Mutating an antibody Fv against a Vibrio ANR family regulator

The binder covers a mostly helical surface, part hydrophobic and part polar, together with a short loop between helices. That surface belongs to an ANR family transcriptional regulator from the Vibrio harveyi group. All structures and binding effects here come from computation, not measurement.

Target: MKSKTYVELAKHAGQAEREGRWQDAYQFWSLAQQNASGNHTDNAWAERRALFCQHRIPKPNPIVAKLKTYFFNKSYRHDQ

Starting Fv: VH: QVQLQQSGPELVRPGASVKMSCKASGYDFLFNIIHWVKQRPGQALEWIGMINPYNDEATLNQKFRGKATLNVDKSSNTAYMQLSSLTSEDSAVYYCARNVLSLLYWGQGTTLTVSS VL: DIQMTQSPASLSASVGETVTITCRASENIGDMLTWYQQKQGKSPQLLVYNADILEEGVPSRFSGSGSGTQFSLKINSLQPEDFGGYFCQHRYSNPRTFGGGTKLEVK

This is the structural model for those sequences.
Amino acid sequence: MKSKTYVELAKHAGQAEREGRWQDAYQFWSLAQQNASGNHTDNAWAERRALFCQHRIPKPNPIVAKLKTYFFNKSYRHDQ
Amino acid sequence: QVQLQQSGPELVRPGASVKMSCKASGYDFLFNIIHWVKQRPGQALEWIGMINPYNDEATLNQKFRGKATLNVDKSSNTAYMQLSSLTSEDSAVYYCARNVLSLLYWGQGTTLTVSS
Amino acid sequence: DIQMTQSPASLSASVGETVTITCRASENIGDMLTWYQQKQGKSPQLLVYNADILEEGVPSRFSGSGSGTQFSLKINSLQPEDFGGYFCQHRYSNPRTFGGGTKLEVK
Repeated sequence: MKSKTYVELAKHAGQAEREGRWQDAYQFWSLAQQNASGNHTDNAWAERRALFCQHRIPKPNPIVAKLKTYFFNKSYRHDQ
Repeated sequence: QVQLQQSGPELVRPGASVKMSCKASGYDFLFNIIHWVKQRPGQALEWIGMINPYNDEATLNQKFRGKATLNVDKSSNTAYMQLSSLTSEDSAVYYCARNVLSLLYWGQGTTLTVSS
Repeated sequence: DIQMTQSPASLSASVGETVTITCRASENIGDMLTWYQQKQGKSPQLLVYNADILEEGVPSRFSGSGSGTQFSLKINSLQPEDFGGYFCQHRYSNPRTFGGGTKLEVK
């Protein structure tokens, strides 16, 4: 049985995923998972989605981050 | 670094109320549920309940209904627990813990002593 | 409520020995079982989650096993720092409940 809170949080997570907002998606899936107690299927699904989104969060390397910022401002486009 | 800093020890009389705090830092407070747990010597730990800072929704163990009240203050990144109508059975160490997926990470605990 | 029955309540062992602590759940909890270590006067520290996954930084001499209703924590080749308290907790449903704990003491 899905709670209203789980459904709301999963909707926010899904929207963030579709928009490429990986940190937001991770946070909403994490909170959804925490609100799926007693529903093993939803708990497992939300945990897997949270971990997927977490792996997509950029991890700063100071030198790489500096270079990415430079090229980002010059040439890259966001389509997510 | 992530921290949960709990308020200091409390010495109170029976029948009083106490409000203890759990201040979070190093992460986005809204996105981790905070759990509260009671520990008395010689007894198993007891889950008091949890609170979702995103929507202020609290879930209590039925054993603690009427005893414990959970709240958050989003502006100070602090969770609170109030215990009412205190008796000697409420003397314990109380922990807050943040929920990260399947994991709990615990604060240092608050010792409550209820003494006549 | 799901009852967690942990055994033994206390255990004496020497450095270098292997010990096993068990938890039994009163109903099927899948793999939703966590093991904690708690030193005297300290907060619980995570050891194993989802029955058999070691938390980052936990020595490989610790291992968890089990599913459903029967779970074990094994400590191979005990070190001096391993003595202290241990308990299990399930996260399957609310209320969360804990095993009664095991005090691991040096012989």

Numbering runs sequentially along each chain, and binder residues are marked VH or VL. Each trial mutates the incumbent, the best design so far, and is judged against it.

1. Can I order VL Gly30Tyr, at a CDR-L1 glycine with no steady target contact, without worrying about losing binding? Yes, binding is predicted to improve, and this becomes the incumbent. The tyrosine packs on target His40, while VL Tyr92 gains packing and a hydrogen bond at target Gly38. The ring probably supplies contact surface that glycine lacks.

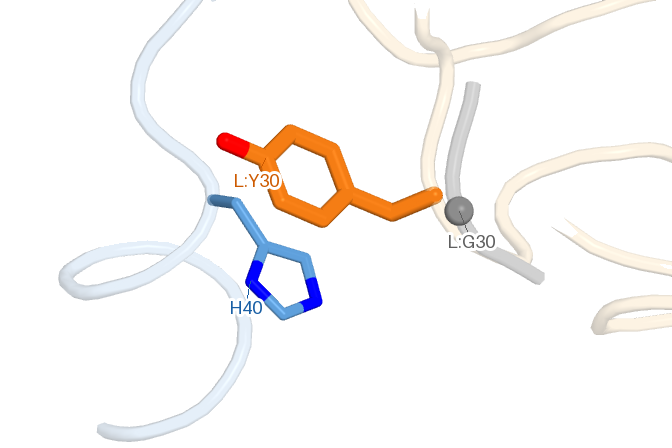
VL Gly30Tyr beside target His40, with the old side chain gray, the new one orange and target residues blue. Throughout, dashed lines are the polar contacts of just the one model drawn; some don't hold up in repeat predictions, and the text doesn't count them.

2. VH Leu30 in CDR-H1 only grazes target Leu31. Is it true that VH Leu30Ile would leave binding unaffected? Yes, predicted binding is essentially unchanged, so the incumbent stays. Isoleucine makes the same marginal contact, and although VL Tyr92 adds packing on target His40, this peripheral swap seems to matter little.

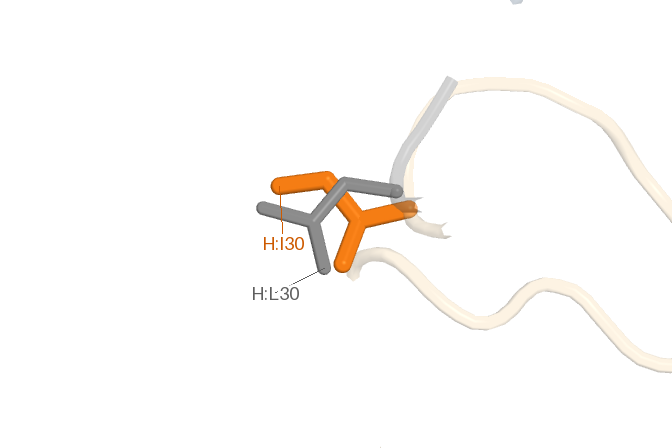
VH Leu30Ile, with no target residue close enough to draw.

3. Would VH Leu30His/VL Tyr92Arg hurt binding, given that the leucine skims target Leu31 and the CDR-L3 tyrosine packs on and hydrogen-bonds to target Gly38? Yes, it is predicted to hurt. Both replacements keep those contacts, but VH Glu57 loses its hydrogen bond to target Thr5. That loss may contribute, though neither mutation can be singled out.

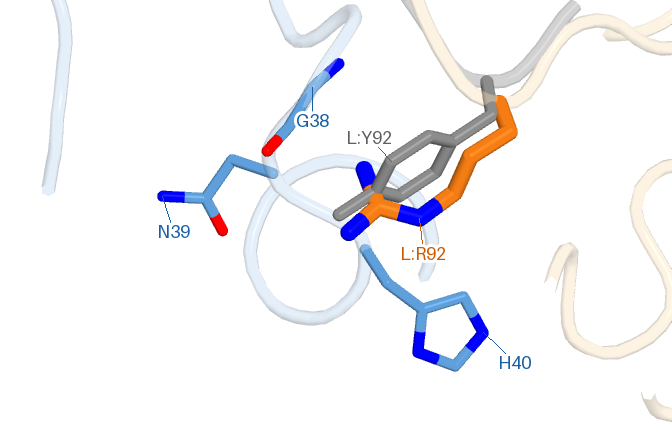
VL Tyr92Arg with target Gly38, Asn39 and His40.

4. VL Arg91 in CDR-L3 hydrogen-bonds to target Asn43. Can I safely order VL Arg91Pro? No, predicted binding drops sharply. Proline makes no lasting contact, and VH Leu101, VH Ser102 and VL Met32 lose their contacts with target Leu51, Glu47 and His40, respectively. Proline cannot donate a hydrogen bond, and its rigid backbone may disturb neighboring loops.

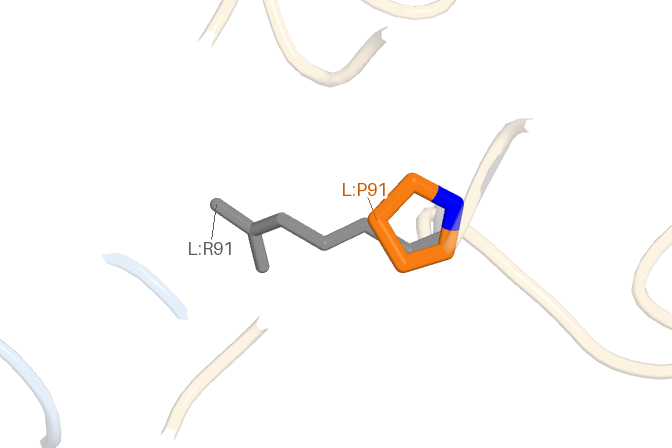
VL Arg91Pro, with the old binder laid onto the new pose and no target residue near enough to draw.

5. Is it true that VH Ile33Leu/VL Tyr30Leu would make no difference, when the isoleucine packs on target Gln34 and bonds to it through the backbone, and the tyrosine rests on target His40? No, binding is expected to drop. The leucines keep these contacts, and VH Leu33 adds target Leu31. However, VL Tyr92 loses some of its hold on target Gly38, and VL Arg96 replaces VL Asn94 in bonding to target Ser37. A looser fit on this loop may be the cost.

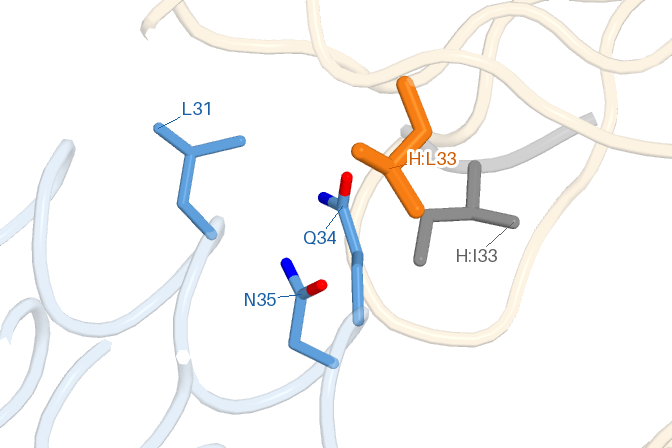
VH Ile33Leu with target Leu31, Gln34 and Asn35.

6. VH Leu104 has no steady contact, VL Tyr30 packs on target His40, and VL Ser93 brushes target Ser37 and Gly38. Would VH Leu104Met/VL Tyr30Gly/VL Ser93Asn hurt? Yes, modelled binding weakens. The methionine and asparagine add nothing, while the glycine leaves His40, and VL Tyr92 and Asn94 lose contacts with the target loop. Reversing trial 1 is the likeliest cause.

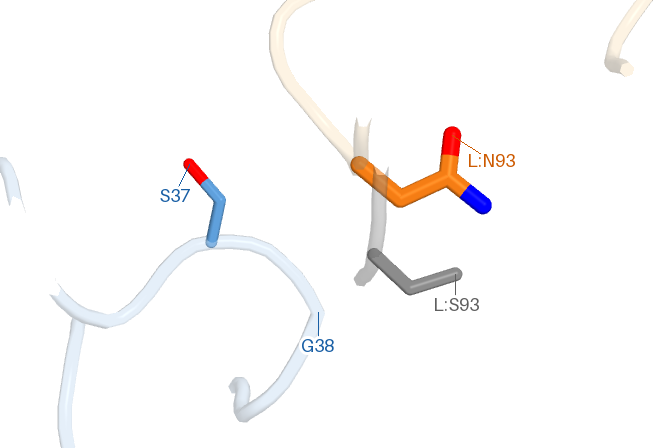
VL Ser93Asn with target Ser37 and Gly38.

7. VH Ile33 holds target Gln34, while VH Asn52 in CDR-H2 lies at the fringe of target Leu9, Leu31 and Asn35. Can I order VH Ile33Asn/Asn52Ile without losing binding? Yes, the prediction improves, making this the incumbent. VH Asn33 keeps the Gln34 contacts and hydrogen-bonds to Asn35, on which VH Ile52 now packs. Exchanging polar and hydrophobic side chains seems to suit Asn35, though the credit belongs to the pair.

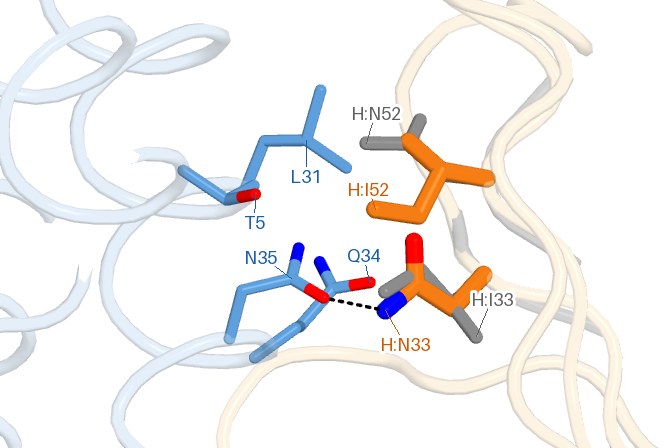
VH Ile33Asn/Asn52Ile with target Thr5, Leu31, Gln34 and Asn35, the old binder laid onto the new pose.

8. Is it true that VH Tyr54Arg, replacing a CDR-H2 ring packed on target Leu9, Phe28 and Leu31, would leave binding unaffected? No, predicted binding falls steeply. Arginine still lies against Phe28 and Leu31 but loses Leu9. A flexible, charged side chain is probably a poor substitute for a broad ring on this hydrophobic patch.

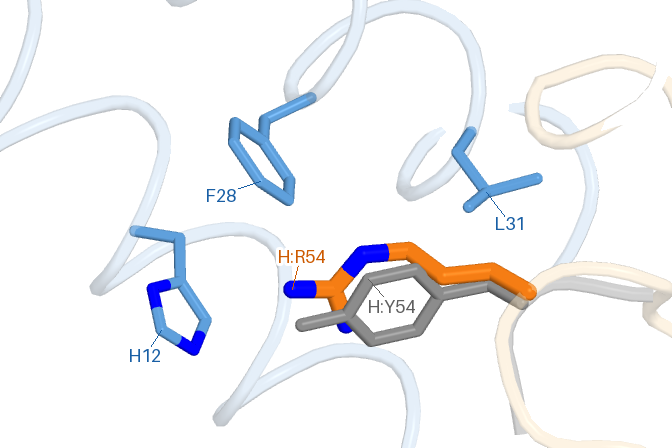
VH Tyr54Arg with target His12, Phe28 and Leu31, the old binder laid onto the new pose.

9. Would VL Tyr30Arg/Tyr49Asn hurt, with the first tyrosine on target His40 and the second in the framework, making no steady contact? Yes, weaker binding is predicted. VL Arg30 still packs on His40 and VL Asn49 stays off the target. Yet VH Ser102 loses its hydrogen bonds to target Gln33 and Glu47, and VL Tyr92 loses a bond to target Gly38. Either tyrosine might help position nearby loops.

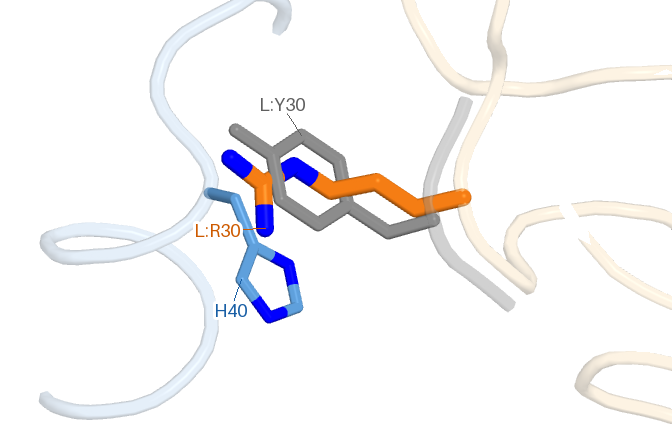
VL Tyr30Arg beside target His40.

10. In CDR-H1, VH Leu30 grazes target Leu31, and VH Phe31 packs on target Gln27, Phe28 and Leu31. Can I order VH Leu30Arg/Phe31Asn without worry? No, modelled binding declines. The arginine stays marginal, while the asparagine gains a backbone bond to target Gln34 but packs only on Gln27. VH Asp28 and Ser102 also lose hydrogen bonds to target Gln27 and Gln33, respectively. Uncovering the hydrophobic patch is a plausible cause.

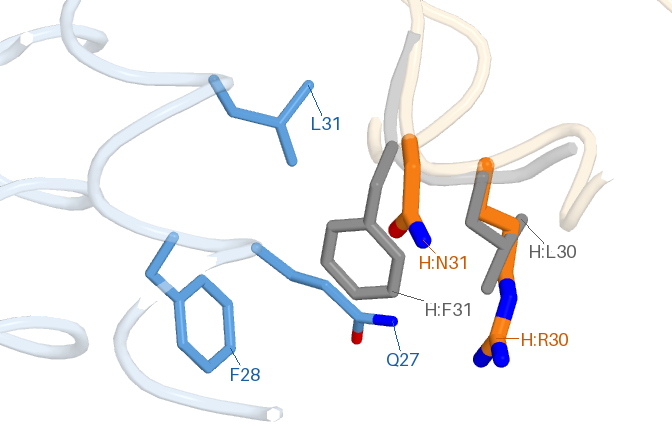
VH Leu30Arg/Phe31Asn with target Gln27, Phe28 and Leu31.

11. Is it true that VL Ser93Asn alone, at a CDR-L3 position just brushing target Ser37 and Gly38, would have no effect? Yes, the prediction is about the same, and the incumbent stays. Asparagine is just as peripheral, though VL Tyr92 slips off target His40. This suggests that the drop in trial 6 came from the other mutations.

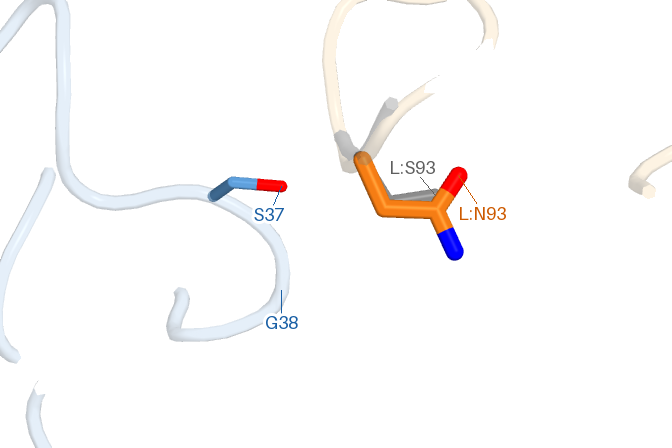
VL Ser93Asn next to target Ser37 and Gly38.

12. Would VH Phe31Leu hurt, replacing the ring that covers target Gln27, Phe28 and Leu31? Yes, it is predicted to. The new leucine packs only on Gln27, and VH Asp28 loses its hydrogen bond to that residue. Hydrophobicity alone seems insufficient here, and the ring's reach and flat face probably matter.

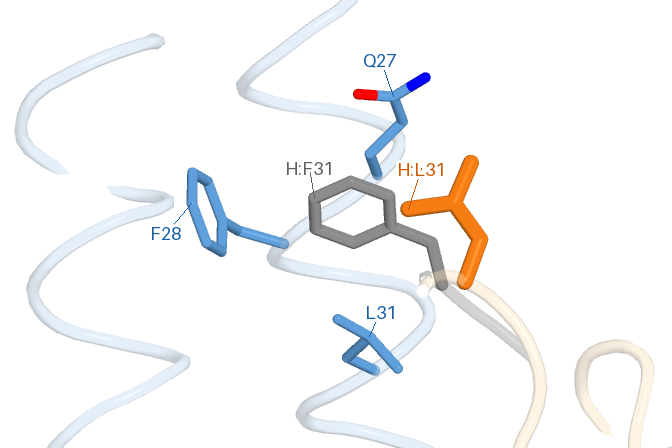
VH Phe31Leu with target Gln27, Phe28 and Leu31.

13. VH Ser102 in CDR-H3 hydrogen-bonds to target Gln33 and Glu47. Can I order VH Ser102Tyr and keep binding? No, binding is expected to fall. Tyrosine bonds to and packs on Glu47, but the Gln33 bond goes and the pose shifts. The larger side chain may not fit without displacing the binder.

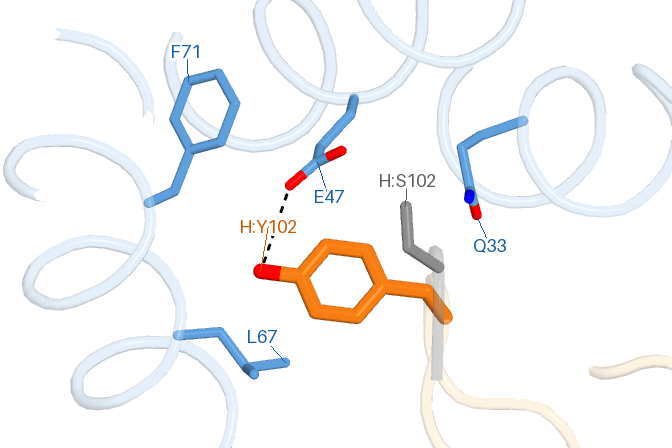
VH Ser102Tyr with target Gln33, Glu47, Leu67 and Phe71.

14. VH Phe31 covers target Gln27, Phe28 and Leu31, VH Asn32 skirts target Leu31 and Gln34, and VL Tyr30 sits on target His40. Is it true that VH Phe31Leu/VH Asn32Asp/VL Tyr30Gln would leave binding intact? No, the prediction is far worse. No reliable pose emerges, so contacts cannot explain the result. Removing a ring from each chain while adding a charge may be too much at once.

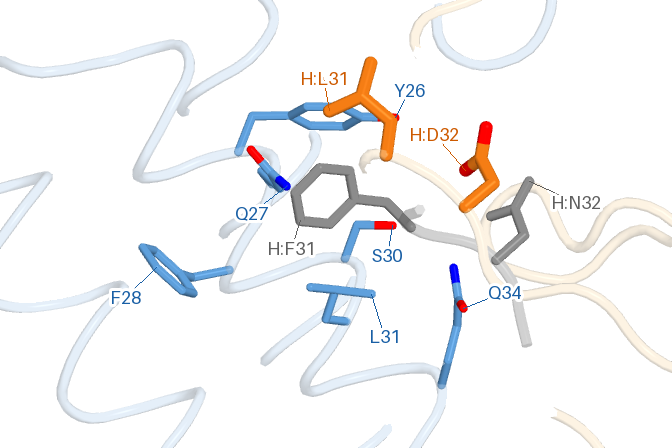
VH Phe31Leu/Asn32Asp with target Tyr26, Gln27, Phe28, Ser30, Leu31 and Gln34.

15. Would VH Phe31Leu/VH Tyr54Val/VL Tyr30Thr hurt, given that the VH rings share target Phe28 and Leu31 and the VL ring meets target His40? Yes, a large loss is predicted. The leucine keeps only target Gln27, the valine and threonine make no steady contact, and the pose shifts. VH Asn33 loses its bond to target Asn35, and new VL hydrogen bonds to target His40 and Ser37 do not appear to compensate. The shorter side chains probably cannot span these surfaces.

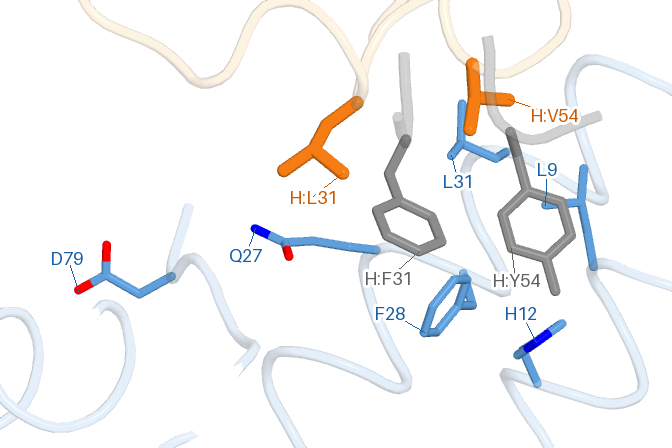
VH Phe31Leu/Tyr54Val with target Leu9, His12, Gln27, Phe28, Leu31 and Asp79.

16. VH Asn32 skirts target Leu31 and Gln34, while in CDR-H3, VH Asn99 packs on Gln34 and VH Leu103 has no steady contact. Can I order VH Asn32His/Asn99Asp/Leu103Arg without losing binding? Yes, predicted binding improves, and this becomes the incumbent. The mutated positions keep the same contacts, so the effect looks indirect. Target Glu47 trades its bond with VH Ser102 for a salt bridge with VL Arg91 and a hydrogen bond with VL Asn50. VH Leu101 gains target Gln33, while VH Phe31 leaves target Leu31 and VL Met32 leaves target His40. Better pairing of Glu47's charge may explain the gain, but no mutation is isolated.

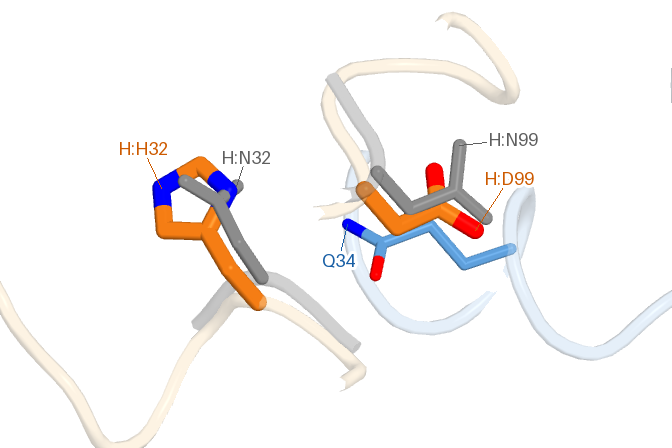
VH Asn32His/Asn99Asp with target Gln34.

The best design overall is that of trial 16, which carries VL Gly30Tyr and VH Asn32His/Ile33Asn/Asn52Ile/Asn99Asp/Leu103Arg. It is predicted to bind far better than the start, with a confidently modelled interface.

Final Fv: VH: QVQLQQSGPELVRPGASVKMSCKASGYDFLFHNIHWVKQRPGQALEWIGMIIPYNDEATLNQKFRGKATLNVDKSSNTAYMQLSSLTSEDSAVYYCARDVLSRLYWGQGTTLTVSS VL: DIQMTQSPASLSASVGETVTITCRASENIYDMLTWYQQKQGKSPQLLVYNADILEEGVPSRFSGSGSGTQFSLKINSLQPEDFGGYFCQHRYSNPRTFGGGTKLEVK

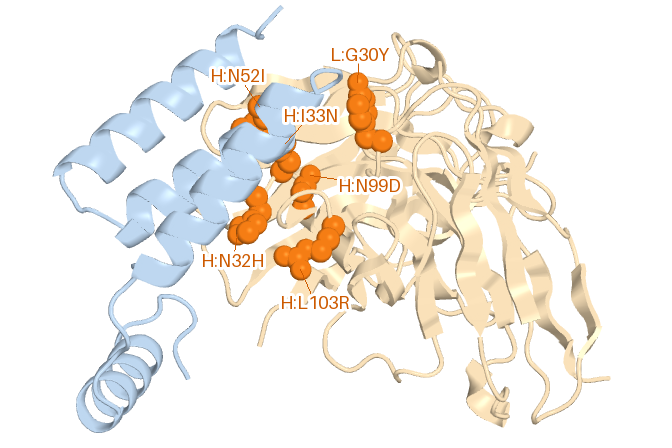
The whole final complex, with the target pale blue, the binder pale orange and side chains that differ from the start as orange spheres.

What does this target want from a binder? The predictions favor aromatic rings at VH 31 and 54, over the hydrophobic patch of target Leu9, Phe28 and Leu31, and a tyrosine at VL 30 against target His40. They favor polar VH Asn33 together with hydrophobic VH Ile52 around target Gln34 and Asn35, and a small hydrogen-bonding residue at VH 102, near target Gln33. VL Arg91 suits target Asn43 and Glu47, while VL Tyr92 holds the loop at target Gly38. VH His32, Asp99 and Arg103 are supported only as a set, and VH 30 and VL 93 tolerate conservative swaps. The predictions argue against shrinking those rings or exchanging them for charged side chains, against proline at VL 91, and against bulk at VH 102.